# Design review: a minibinder against a bacterial DUF5615 protein

The target was a bacterial DUF5615 domain-containing protein. Its binding site combined helix, strand and loop segments, with two aromatic side chains among polar and charged neighbours.

Target sequence: MPPKLHLNEHLSPRLAGQLRQYGFDVTSTVEMNMIAVADDEQFAFAVSEQRAIVTINFSDFVALHQGYLADGQGHWGIILSTEESTATLRRRLLRLLNTLSGDNLKNQIRWLNEFK

Starting binder, 77 residues: MDIKKFVDDHEALREVRQEIRELFANGEATSEAMLYQFLKVEAAVRKIMPGMGEREAKRLTNSVMLFLIKDGAKYEQ

Every structure and outcome here came from computational prediction, and none from a laboratory measurement.

In the starting complex, binder helices 3 and 4 lay against target F58, S59 and V62, while side chains from helices 2, 3 and 4 gathered around target W111. Polar contacts also reached target D60, E114 and K116. Each variant was made from the best binder so far, called the working design, and ranked against it. All replacements were in the binder, and they were carried forward only where stated.

## The helical face and the C-terminal loop

The first design combined F24→L and L35→A. Binder F24, in helix 2, had rested on target W111, and L35, in helix 3, on target V62. In the prediction, the pair seemed to hurt binding severely, and no reliable bound arrangement emerged. Both replacements reduced hydrophobic surface, which may have loosened two parts of the interface at once, but their effects could not be separated.

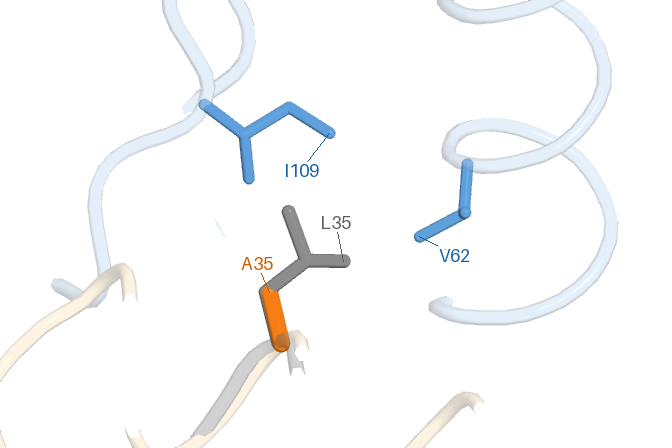
L35→A laid onto the earlier pose near target V62 and I109, with the old side chain gray, the new one orange and target residues blue. Throughout, dashed lines are the polar contacts of just the one model drawn; the description keeps to bonds found in a majority of the models.

N62→W changed a helix 4 asparagine that had hydrogen-bonded to the backbone of target F58 and S59 and leaned on F58. Computed against the working design, the outcome was strongly negative for binding. The variant could not be placed on the target with confidence. An asparagine amide can both donate and accept hydrogen bonds in little space, and the bulky indole probably could not fit so close to the target backbone.

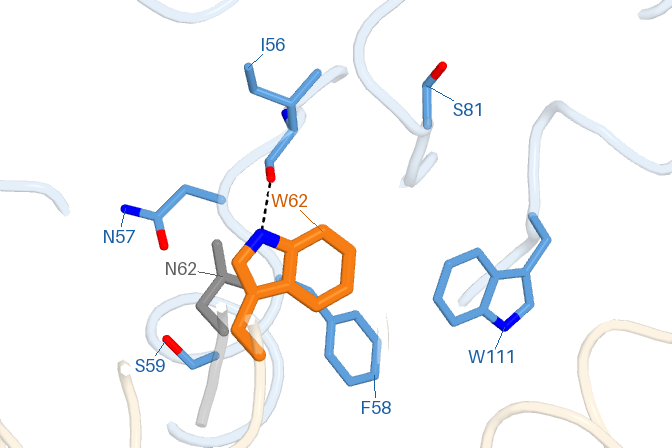
N62→W with target I56, N57, F58 and S59.

E76→L replaced a glutamate in the binder's C-terminal loop that had formed a salt bridge with target K116. It yielded a binder predicted to grip the target less firmly. Leucine still touched K116 but offered no opposite charge, and elsewhere binder S31 lost its hydrogen bonds to target W111 and E114. The salt bridge may therefore have helped seat the binder beyond the loop itself.

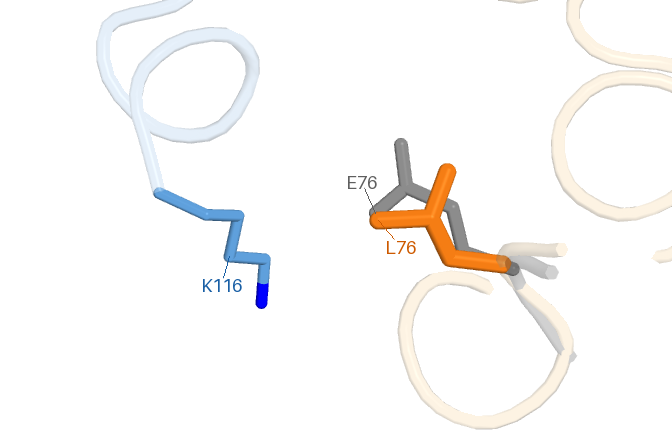
E76→L beside target K116, with the old binder laid onto the new pose.

I69→L altered a helix 4 side chain nestled against target F58, T82 and W111. With this replacement, the complex was expected to be more stable. Leucine kept all three partners, and neighbouring binder K70 gained a hydrogen bond to the backbone of target E83. Leucine branches farther from the main chain than isoleucine and generally suits helices better, so it may have settled more comfortably into the same space. This variant became the working design.

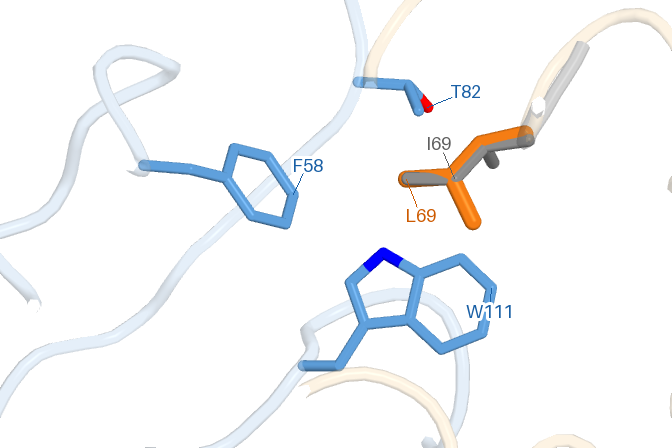
I69→L among target F58, T82 and W111.

## Around target W111 and E114

F24→H put a smaller, more polar ring where binder F24 had lain against target W111. The modelled interaction lost strength relative to the working design. Histidine still met W111, and binder K70 gained contact with target T82. Simply reaching the tryptophan was apparently not enough, perhaps because an imidazole is more costly to withdraw from water than a phenyl ring.

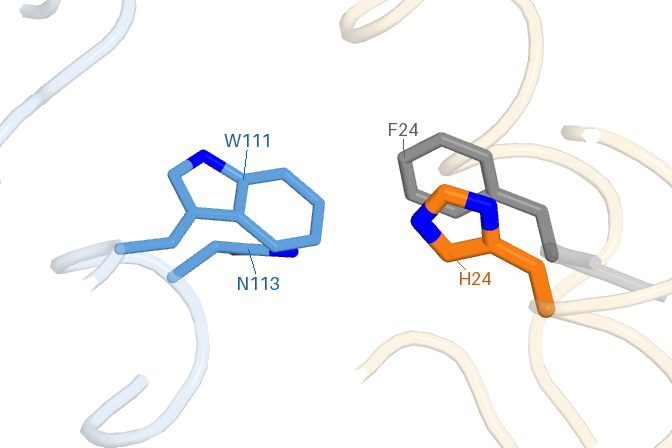
F24→H with target W111 and N113.

S31→H enlarged a helix 3 serine that had touched target R110, hydrogen-bonded to the backbone of target W111, and bonded to target E114 through both side chain and backbone. Introducing it brought a steep decline in predicted binding. Histidine touched all three residues and hydrogen-bonded to R110 and E114, but the bond to the W111 backbone was gone. The small hydroxyl probably allowed a close fit that the added contacts could not make up for.

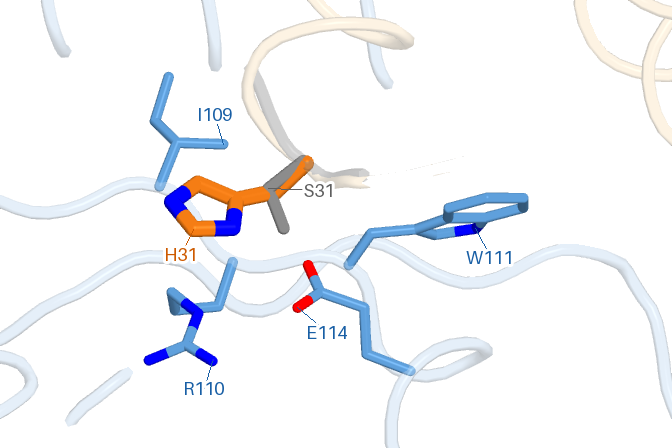
S31→H with target I109, R110, W111 and E114.

## Along the target helix from F58 to Q66

K58→Y and N62→Y came together in helix 4. Binder K58 had lain against target S59, made a backbone hydrogen bond to it and formed a salt bridge with target D60. Binder N62 had touched target N57 and bonded to the backbone of target I56, F58 and S59. As modelled, the two tyrosines seemed to hurt binding badly, leaving no dependable pose. Large rings plausibly crowded this polar patch, although neither could be blamed individually.

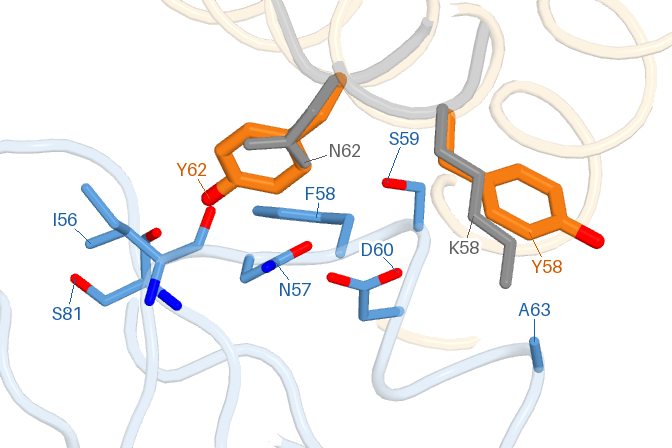
N62→Y and K58→Y laid onto the earlier pose near target I56, N57, F58, S59 and D60.

L39→F enlarged a helix 3 leucine that had only grazed target Q66. The computed outcome was positive for binding. Phenylalanine lay against both target V62 and Q66, suggesting that the ring covered surface the leucine had left open. The gain came even though binder K58 lost its salt bridge with target D60 and binder M65 lost contact with target F58. F39 joined L69 in the working design.

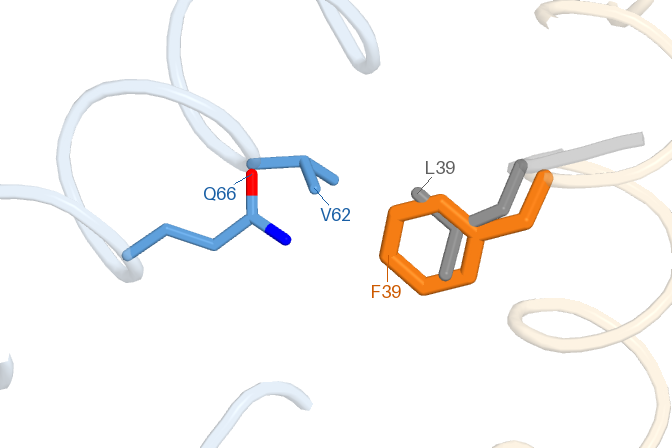
L39→F with target V62 and Q66.

The next design paired T30→D with the reversal F39→L. Binder T30, in a loop, had merely brushed target W111 and E114, while F39 had covered target V62 and Q66. The resulting binder was predicted to grip about as firmly as the working design. Both new side chains made only glancing contact. The salt bridge from binder K58 to target D60 returned, as did the contact of binder M65 with target F58, and binder L35 shifted from target I109 to V62. Since phenylalanine had helped by itself, the aspartate may have offset its removal, though its contacts did not show how. The working design kept T30 and F39.

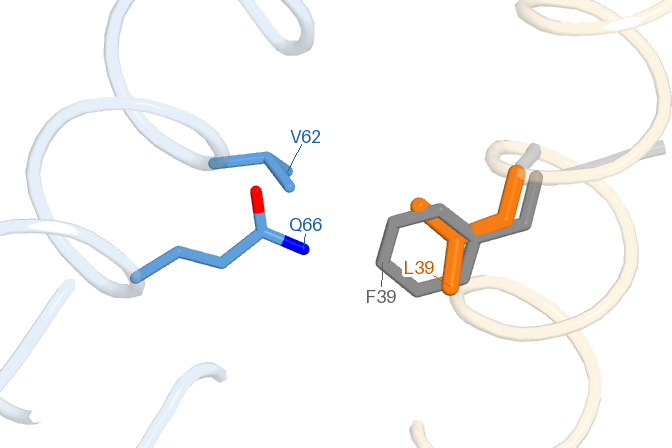
F39→L with target V62 and Q66.

T61→H changed a helix 4 threonine in only marginal contact with target S59. With histidine there, the complex was expected to be much less stable. The new residue also hardly reached S59. Binder K58 regained its salt bridge with target D60, and target F58 gained contact with binder M65 while losing binder M34. These small exchanges did not explain so large a drop.

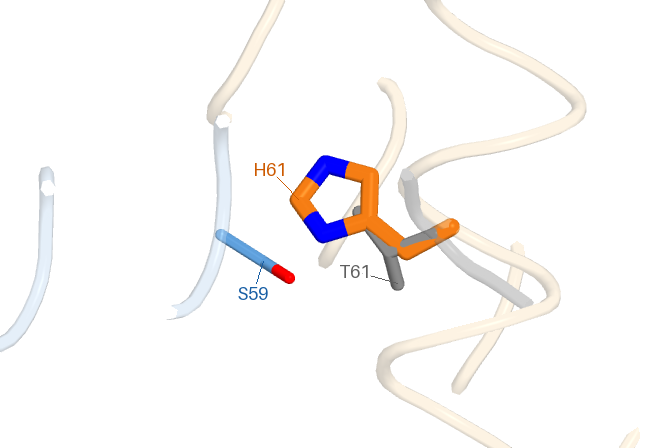
T61→H beside target S59.

F38→H and K58→N altered two neighbours of target S59. Binder F38, in helix 3, had spanned target F58, S59 and V62, and binder K58 had held S59 through packing and a backbone hydrogen bond. The predicted interaction lost a great deal of strength, and no trustworthy complex was obtained. A polar ring probably suited target F58 and V62 poorly, but the lysine replacement could also have been responsible.

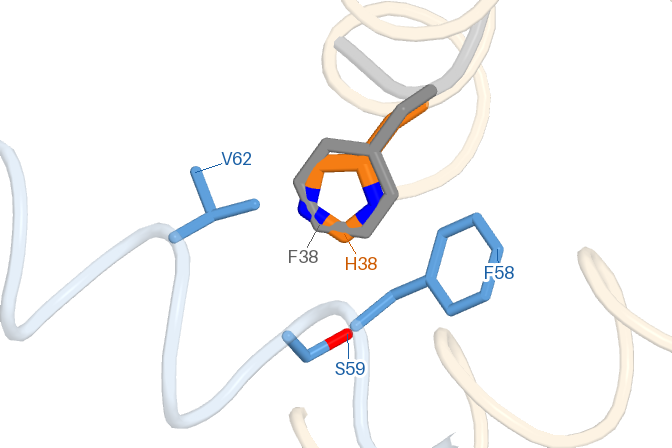
F38→H with target F58, S59 and V62.

## The aromatic pair F58 and W111 and its borders

M34→E placed an acid in helix 3, where methionine had touched both target F58 and W111. Introducing it produced a large decline in computed binding. The binder had no convincing position on the target. A likely reason was the cost of burying a carboxylate against two aromatic side chains, neither of which could balance its charge.

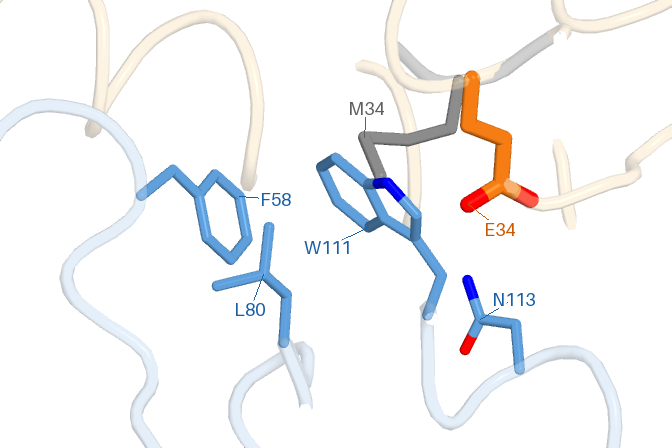
M34→E with target F58, L80, W111 and N113.

F24→I exchanged the binder ring resting on target W111 for a branched aliphatic side chain. By prediction, it seemed to hurt binding. Isoleucine made no consistent target contact, and binder M65 took over from M34 against target F58. Hydrophobic character alone appeared insufficient here without the reach and flat face of phenylalanine.

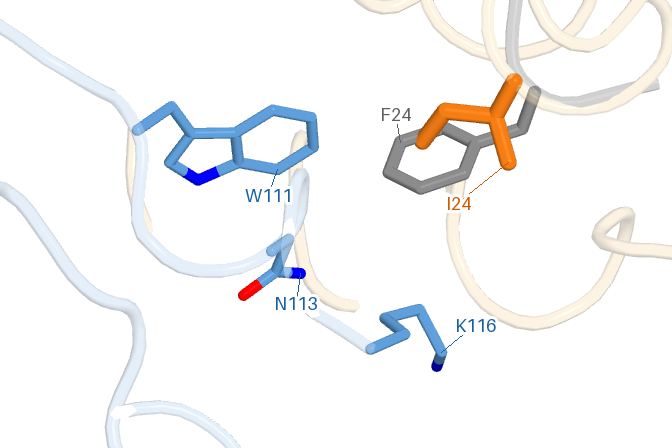
F24→I with target W111, N113 and K116.

F24→E put a negative charge in place of that same partner of target W111. Against the working design, the computed result was heavily negative for binding. Glutamate left W111 and only skimmed target K116. Binder A29 also lost target W111, and binder M34 lost target F58, although binder L35, K58 and M65 recovered contacts along the target helix. The hydrophobic cover over the tryptophan had probably opened, with no firm charge pair at position 24 in return.

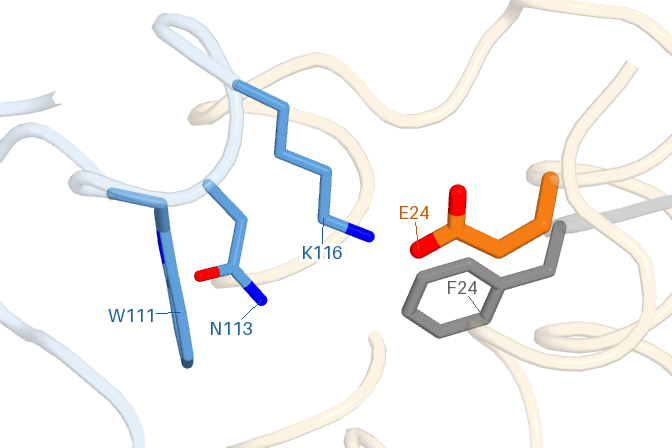
F24→E with target W111, N113 and K116.

K58→I replaced the binder lysine that had rested on target S59 and made a backbone hydrogen bond to it. This gave a binder expected to hold the target far less firmly. Isoleucine preserved both interactions, and the only loss was between binder M34 and target F58, so the contacts explained little. The lysine's charge may have mattered near target D60 even without a direct salt bridge, or a β-branched residue may have suited helix 4 poorly.

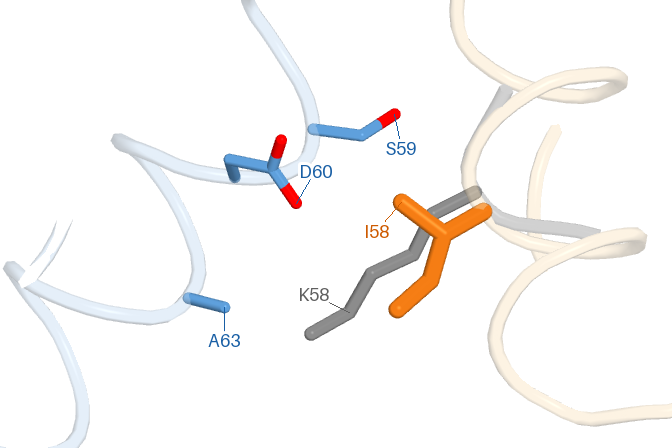
K58→I with target S59, D60 and A63.

F24→Q and S31→I removed both the binder ring on target W111 and the serine that had touched target R110 and hydrogen-bonded to W111 and E114. With both replacements, the modelled complex was much less stable. Glutamine found no lasting partner, and isoleucine lay against target I109, R110 and W111 without any of the serine's hydrogen bonds. Binder A29, M34 and L35 lost their respective contacts with target W111, F58 and I109. Each position had been sensitive alone, so both replacements plausibly contributed.

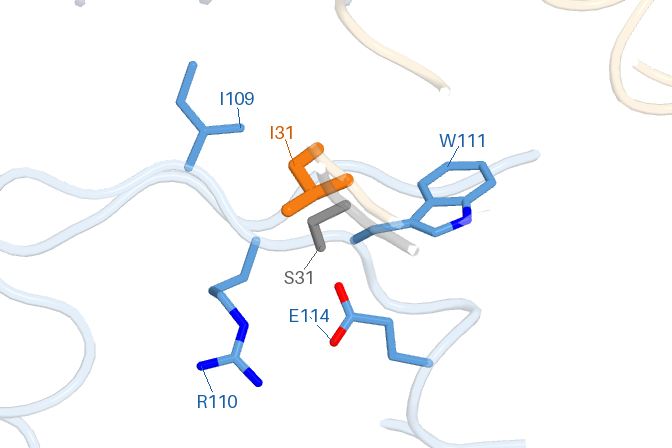
S31→I with target I109, R110, W111 and E114.

M34→A and Y36→K both lay in helix 3. Binder M34 had touched target F58 and W111, whereas Y36 had made no persistent target contact. The predicted interaction gained strength over the working design. Alanine retained contact with W111, lysine stayed off the target, and binder A29 gained a backbone hydrogen bond to target N113. The smaller residue may have let the nearby binder loop settle closer, or lysine may have improved the helix or its surface charge. Neither was tested alone, and both entered the working design.

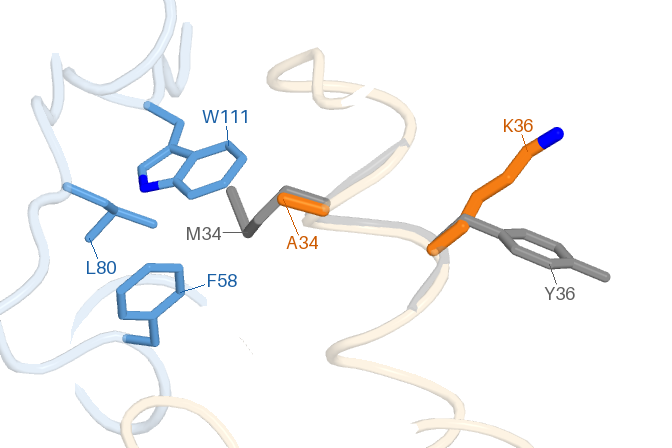
M34→A and Y36→K with target F58, L80 and W111.

N62→V and L69→F both lay in helix 4. Binder N62 had touched target N57 and bonded to the backbone of target I56, F58 and S59, while L69 had sat against target F58, T82 and W111. Introducing the pair led to a sharp decline in predicted binding, with no credible bound pose. Valine's side chain could not supply the amide's hydrogen bonds, and phenylalanine may have overfilled the leucine's space. Either could have accounted for the result, and the working design was unchanged.

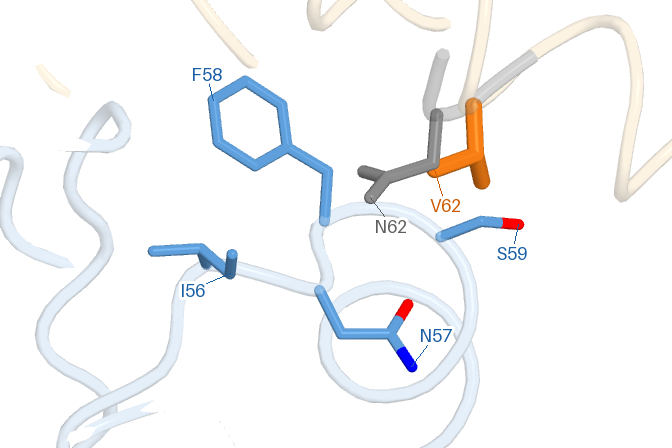
N62→V with target I56, N57, F58 and S59.

## The interface as a whole

The best design overall carried M34→A, Y36→K, L39→F and I69→L. It ranked far above the start in predicted binding, and its interface was modelled with confidence.

Final sequence: MDIKKFVDDHEALREVRQEIRELFANGEATSEAALKQFFKVEAAVRKIMPGMGEREAKRLTNSVMLFLLKDGAKYEQ

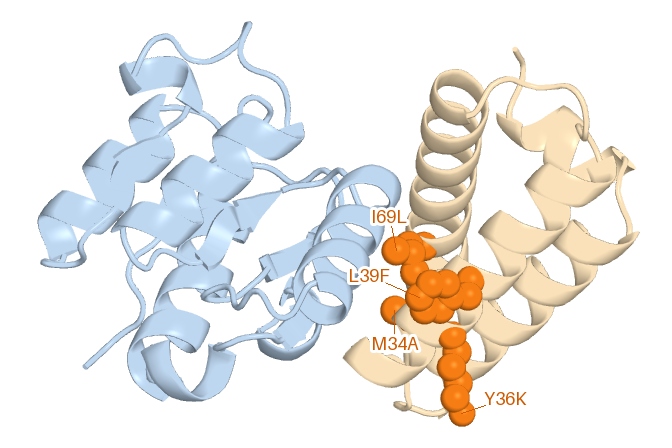
The whole final complex, with the target pale blue, the binder pale orange and side chains that differ from the start as orange spheres.

The predictions favored hydrophobic cover over the target's two aromatic residues. Binder F38, M65, L66 and L69 surrounded target F58, while binder F24, A29, A34 and L69 met target W111. Phenylalanine ranked above every alternative tried at binder position 24, and leucine above isoleucine at 69. Position 34 accommodated alanine, at least alongside K36. Phenylalanine at 39 extended the cover to target V62 and Q66, although leucine did about as well when paired with binder D30.

The predictions also favored small polar side chains against the target backbone: binder S31 at target W111, with further bonds to E114, and binder N62 at target I56, F58 and S59. At the edges they preferred charged residues, with binder E76 opposite target K116 and binder K58 near target S59 and D60. They argued against acids at binder positions 24 and 34, histidine at 61, and bulky or nonpolar replacements at 31 and 62, where the fit to the target backbone appeared to matter more than added contact.